The target is a Cyanophyceae anti-sigma factor antagonist, possibly just one domain of it.

Target sequence: MIKVIELSGILDGTQVDAFHQQIGEALETGASVILVDLEKVTFMDSSGLGALASAHKKVRAAGKRLSFCSIGEQVKILFELTSMDQVFEVFPNREAFDQTVLSGAVS

Starting nanobody, numbered sequentially along the chain: QVQLQESGGGLVQPGGSLRLSCAASGFTFGIIVMRWYRQAPGEEREFVAFIFESVDLINYADSVKGRFTISRDNGKNTLYLQMNSLKPEDTAVYFCVAIGRNLELSWGQGTQVTVSS

In silico complex, binder last:
Amino acid sequence: MIKVIELSGILDGTQVDAFHQQIGEALETGASVILVDLEKVTFMDSSGLGALASAHKKVRAAGKRLSFCSIGEQVKILFELTSMDQVFEVFPNREAFDQTVLSGAVS
Amino acid sequence: QVQLQESGGGLVQPGGSLRLSCAASGFTFGIIVMRWYRQAPGEEREFVAFIFESVDLINYADSVKGRFTISRDNGKNTLYLQMNSLKPEDTAVYFCVAIGRNLELSWGQGTQVTVSS
């Protein structure tokens, strides 16, 4: 089961609790893959990045897959500066995620 | 501002072990990532390991996986690098780096590690 979580705007400390709740709910409902779609995120600060890193650790500890897609330039730079680009699985867009994940699992 | 002081370097035989410390002082609660880098004579600076502080998310360079362990104390003021099964190619100056919430980098002065018989 794939769960898509779409975030938007500025990903900062004000969105952390809601995001963590969405991740927990996805795992409780049996998601095996969670996709976080960042297409509409225009800016991310260190609190937002911490939320993504925490989600990565939690989902991986549950034996499940967490992926991101559609990151903007500011988010890309933040990932590179903090080395999260070497940790997070990032697709250029949702279509690329679908092609990789669905073609590997179901065709 | 964060100030970093590395220690624990020295001379060690191949196969030996060494533990590096990086003491952080100043505005330390703003740190989000701690890293170890190394630089051998005549070479570019090389990534060794990092820890994302808030969630203990850790990664290593392939060349040190299984031999080196990054960790910190409970107070989060000291970063450690345990280096086991040391090889001559691990000879380098080892630097500690901190990244703050505003993405500013703070560098230590480095500590020399020499692995030779």

Every structure and outcome here was computed, and nothing was measured in a lab.

In the first round, V55I in the binder's CDR2 was predicted to disfavor complex formation. V55 had rested against the target's helical A53 and S54, with a backbone hydrogen bond to K57. The variant could not be placed reliably, so we can only infer that the extra carbon crowded a close fit. Valine stayed.

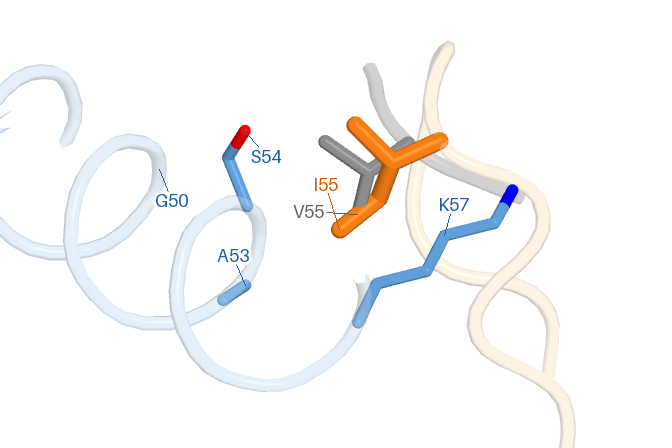
V55I, overlaid on the earlier pose, with the old side chain gray, the new one orange and target G50, A53, S54 and K57 blue. The close-ups each come from a single predicted structure, whose polar contacts are dashed; only those that persist from model to model count as bonds in the text.

Honestly, the next mutant, L103F in CDR3, looked like an improvement in the model. Leucine had touched only the target's L78, whereas phenylalanine also reached D45, S46, L49 and T82. The broad ring probably covered this partly hydrophobic surface better, although binder L57 lost touch with target V87. This design became the parent sequence.

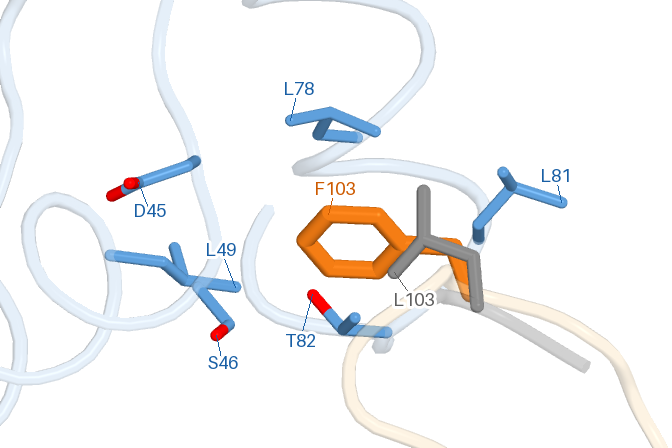
L103F with target D45, S46, L49, L78, L81 and T82.

Owing to I32L in CDR1, the predicted complex strengthened. Both isomers lay against the target's S46, but elsewhere binder I99 gained target L81 and binder F103 lost target L49. Moving the side chain's branch point may have let its neighbors settle differently. The swap was kept.

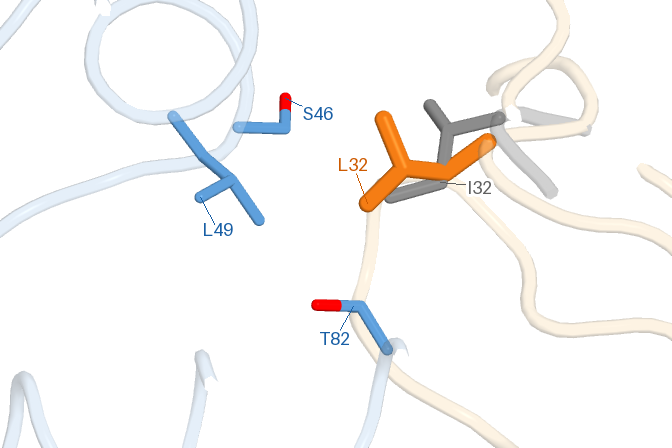
I32L with target S46, L49 and T82.

Round four paired E53V in CDR2 with R101K in CDR3, and together they were predicted to favor complex formation. Binder position 53 had no lasting contact before or after. R101 had leaned on the target's S46, while K101 made a backbone hydrogen bond to it. Neither swap was tested alone, so the credit could not be divided. Both entered the parent sequence.

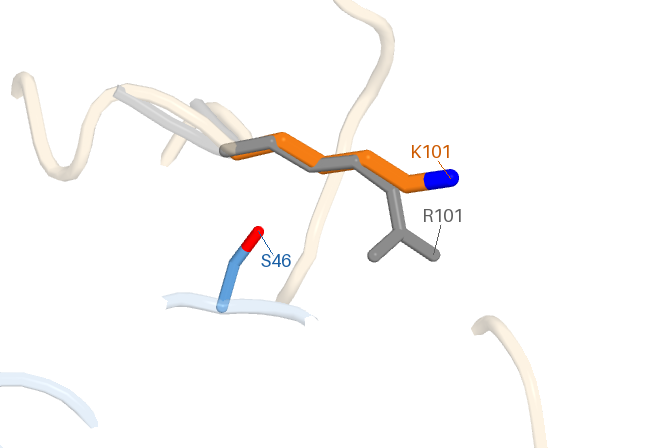
R101K with target S46.

The I99E mutant, in CDR3, looked like a large step backward in the prediction. Isoleucine had nestled against the target's L81 and T82, and with glutamate no dependable binding arrangement emerged. A charge that sheds its water without finding a partner is costly, which may have been the trouble here. The swap was dropped.

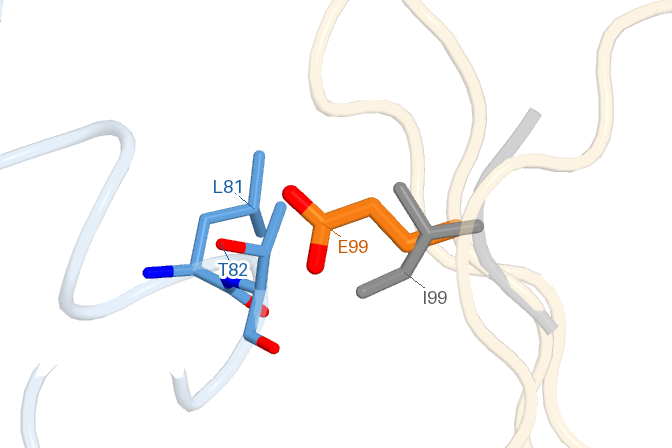
I99E, overlaid on the earlier pose, with target L81 and T82.

With F52V in CDR2, the modelled complex weakened sharply. The ring had spanned the target's L49, G50, A53 and M84, and valine retained only M84. Binder L57 also lost target H56, and binder I99 lost target L81. Glycine and alanine leave room on a helix face for a large side chain, and valine was presumably too short to fill it. F52 remained.

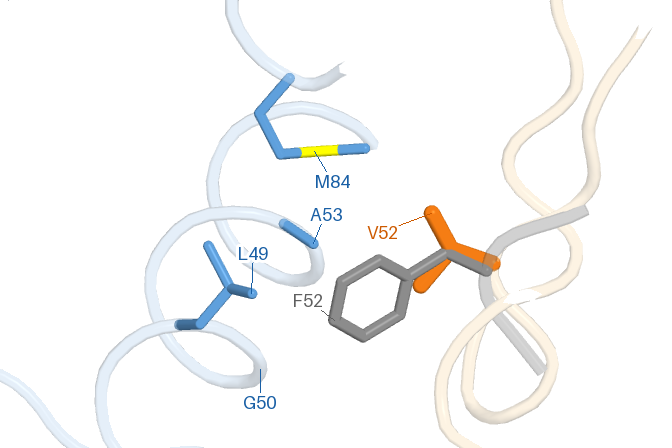
F52V with target L49, G50, A53 and M84.

In round seven, L105W in CDR3 was expected to disfavor complex formation. Tryptophan touched the target's L81 just as leucine had, but binder F103 came away from target T82. The bulky indole may have disturbed the loop while winning no new partner. The parent sequence was unchanged.

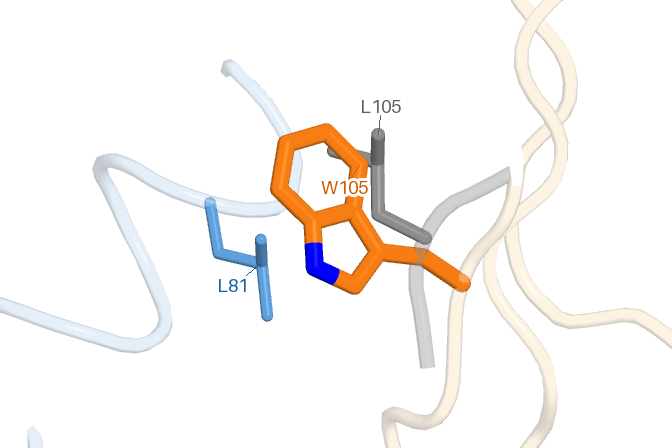
L105W with target L81.

Honestly, the I99T mutant looked like a computed improvement. Threonine kept isoleucine's contact with the target's T82 and traded the one with L81 for a hydrogen bond to its backbone. Binder R35 settled against target T82 and S83, and framework Y37 gained a hydrogen bond to S83. Binder L57, K101 and F103 lost their links to target M84, S46 and L81, respectively. A compact, uncharged polar group seemed to suit this spot, and T99 was carried forward.

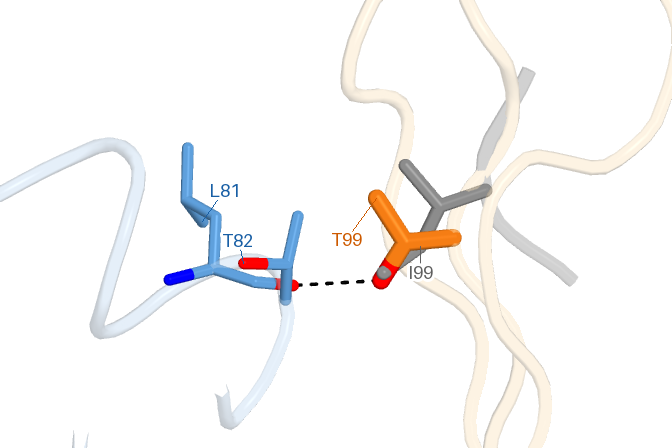
I99T with target L81 and T82.

Owing to L57F in CDR2, predicted binding fell steeply. Phenylalanine kept leucine's contacts with the target's A53, H56 and K57 and added V87, while binder F50 lost target S83. The ring may have displaced its neighbor, though the contacts hardly explained so large a loss. Touching more of the target did not guarantee a better design, and leucine stayed.

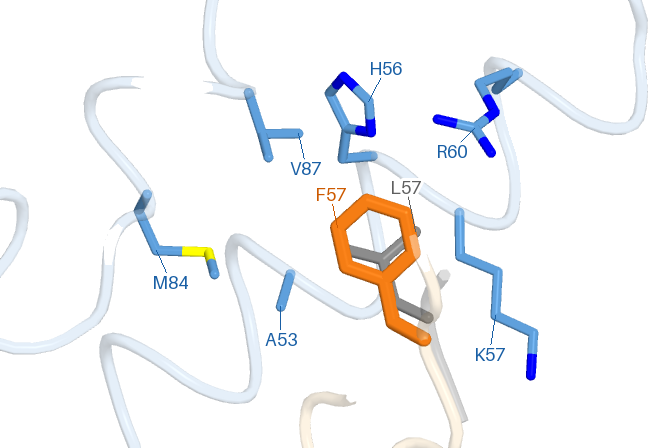
L57F with target A53, H56, K57, R60, M84 and V87.

In round ten, T99R in CDR3 was predicted to disfavor complex formation strongly. Arginine still hydrogen-bonded to the backbone of the target's L81, but lay against L81 instead of T82. Binder L32 gained target T82 and binder L57 regained M84, while the R35 and Y37 contacts that had arrived with threonine disappeared. Taken with glutamate, this suggested that long, charged side chains fit poorly here, whatever their sign. T99 was retained.

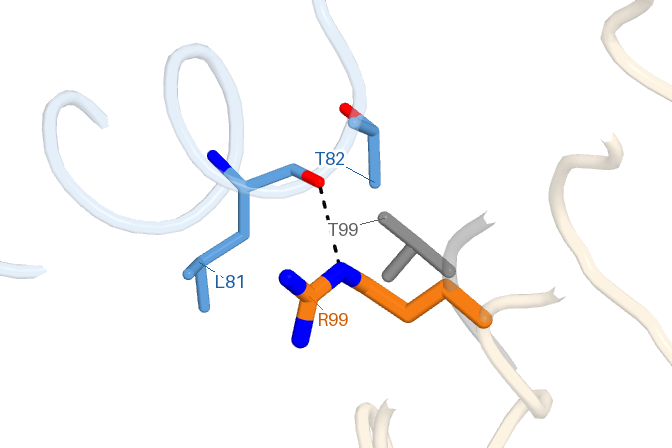
T99R with target L81 and T82.

The L105V mutant, also in CDR3, looked like a step forward in the model. Valine met the target's L81 as leucine had, so the contacts did not explain the gain. The trend from tryptophan through leucine to valine suggested that a smaller hydrophobic group sat more easily here. Valine joined the parent sequence.

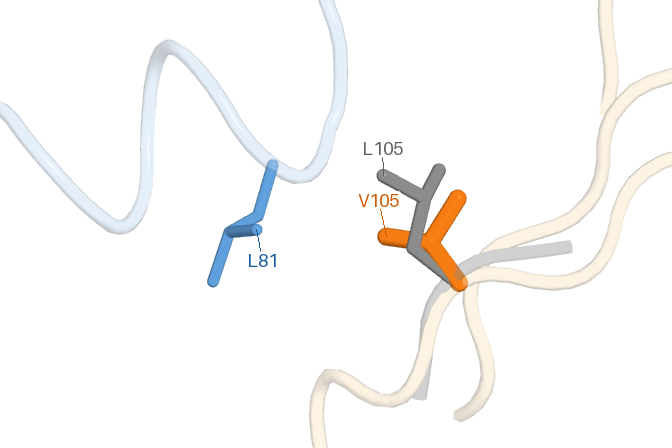
L105V with target L81.

Owing to V33L in CDR1, the computed complex weakened greatly. Either residue touched the target's T82, and binder K101 recovered its backbone bond to target S46. However, binder R35 no longer lay against target S83, binder L57 left target K57, and binder I58 lost a backbone hydrogen bond to target R60. Such scattered losses suggested that the longer side chain had shifted the whole binder. The swap was discarded.

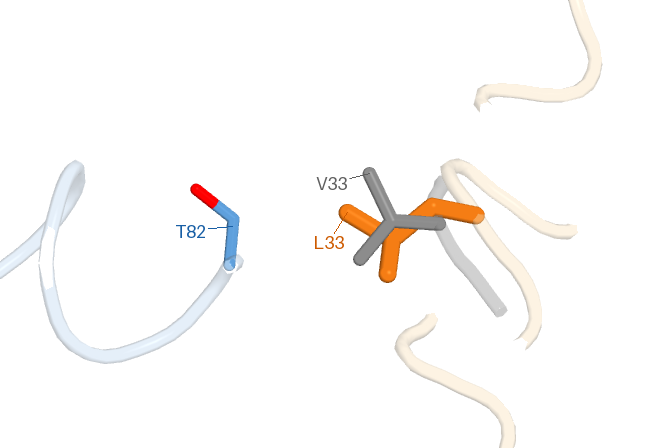
V33L with target T82.

In round thirteen, D56N in CDR2 was predicted to leave complex formation essentially unaffected. Aspartate and asparagine each only grazed the target's K57, and framework F47 picked up target S83. Any attraction between the acid and that lysine apparently mattered little. The parent sequence kept D56.

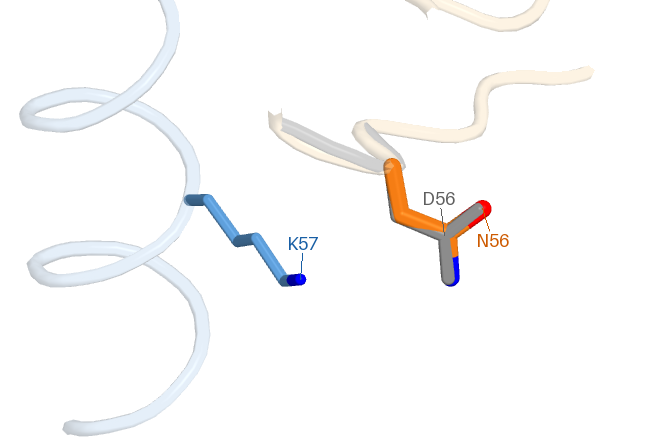
D56N with target K57.

Honestly, the L32M mutant in CDR1 looked like a wash in the prediction. Methionine preserved leucine's contact with the target's S46 and extended to L49. A flexible nonpolar chain seemed acceptable here, but its added reach brought no clear benefit, so L32 stayed.

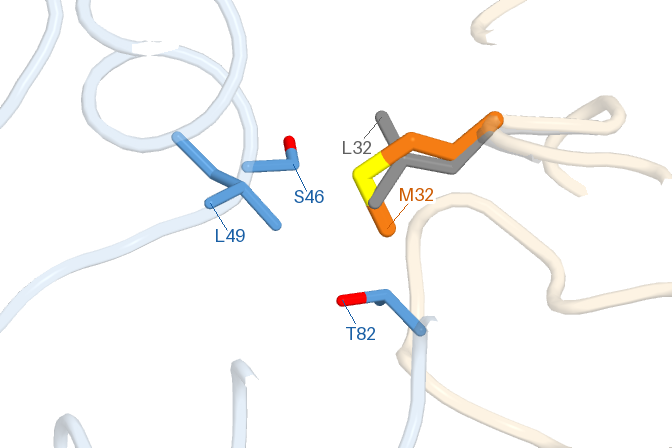
L32M with target S46, L49 and T82.

With V33Y in CDR1, the predicted complex became far weaker. Valine had sat against the target's T82, whereas the tyrosine variant yielded no trustworthy structure of the complex. Since leucine had also fared badly, the simplest inference was a space too tight for much more than valine, which was retained.

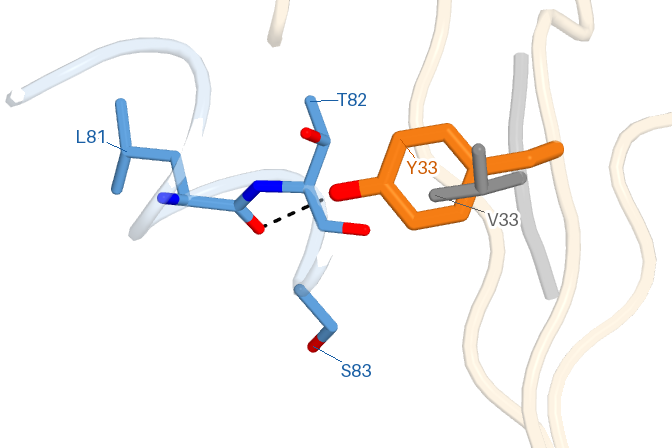
V33Y, overlaid on the earlier pose, with target L81, T82 and S83.

In round sixteen, R35N in CDR1 was expected to leave complex formation about the same. Arginine had lain against the target's T82 and S83 and hydrogen-bonded to S83 and the L81 backbone. Asparagine merely brushed T82 and S83, and binder F103 lost target D45. Hydrogen bonds to a partner replace bonds to water, so their net value may have been small. R35 stayed in the parent sequence.

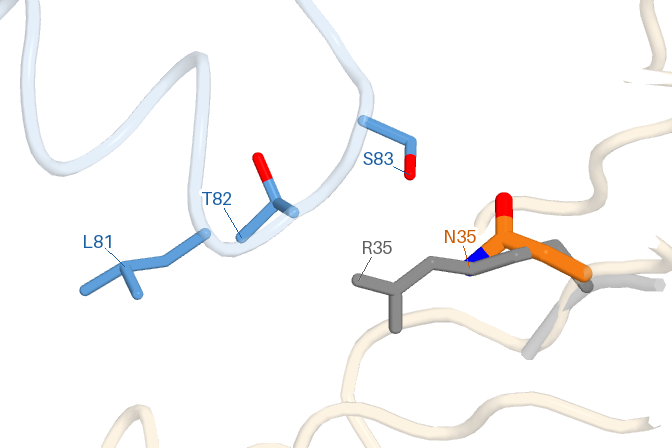
R35N with target L81, T82 and S83.

The L32H mutant, in CDR1, looked like a major setback in the model. Where leucine had simply touched the target's S46, histidine hydrogen-bonded to it and also reached L49 and T82. Binder F50 gained target Q86 and binder T99 gained L81, but binder R35 no longer nestled against T82 and S83, and Y37 lost its bond to S83. A rigid polar ring probably suited this site less well than the nonpolar chains had. The swap was dropped.

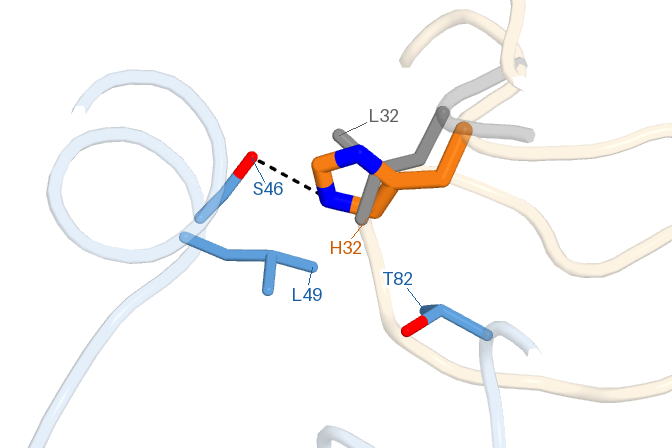
L32H with target S46, L49 and T82.

The best design overall came from round eleven and carried I32L, E53V, I99T, R101K, L103F and L105V. It was predicted to bind far better than the starting nanobody, with a confidently modelled interface.

Final sequence: QVQLQESGGGLVQPGGSLRLSCAASGFTFGILVMRWYRQAPGEEREFVAFIFVSVDLINYADSVKGRFTISRDNGKNTLYLQMNSLKPEDTAVYFCVATGKNFEVSWGQGTQVTVSS

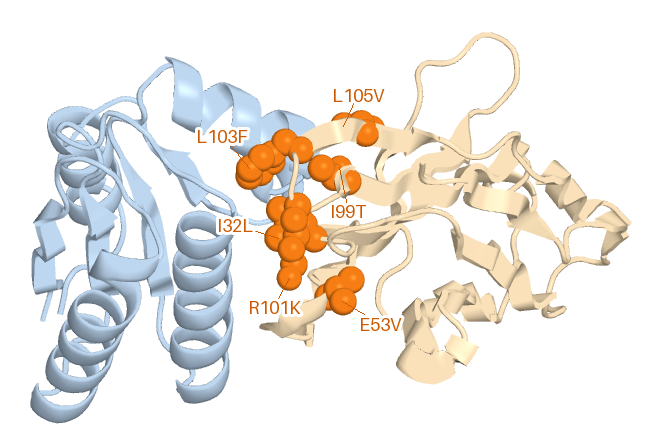
The whole final complex, with the target pale blue, the binder pale orange and side chains that differ from the start as orange spheres.

For this target, the predictions favored aromatic rings at two binder positions: F52 over the target's L49, G50, A53 and M84, and F103 across its D45, S46, L78 and T82. Around them, they favored modest aliphatic side chains. These were binder V55 and L57 along the target helix bearing A53 and K57, V33 against target T82, V105 against target L81, and leucine or methionine at 32 beside target S46. At binder position 99, they preferred a small, neutral threonine bonding to the target's L81 backbone.

Binder F47, F50, Y37, I58 and N59 also met the target but were never varied, while positions 35 and 56 tolerated asparagine. The predictions argued against shrinking binder F52, adding bulk at 33, 55, 57 or 105, placing a long charged residue at 99, or putting histidine at 32, even when such a swap created new contacts.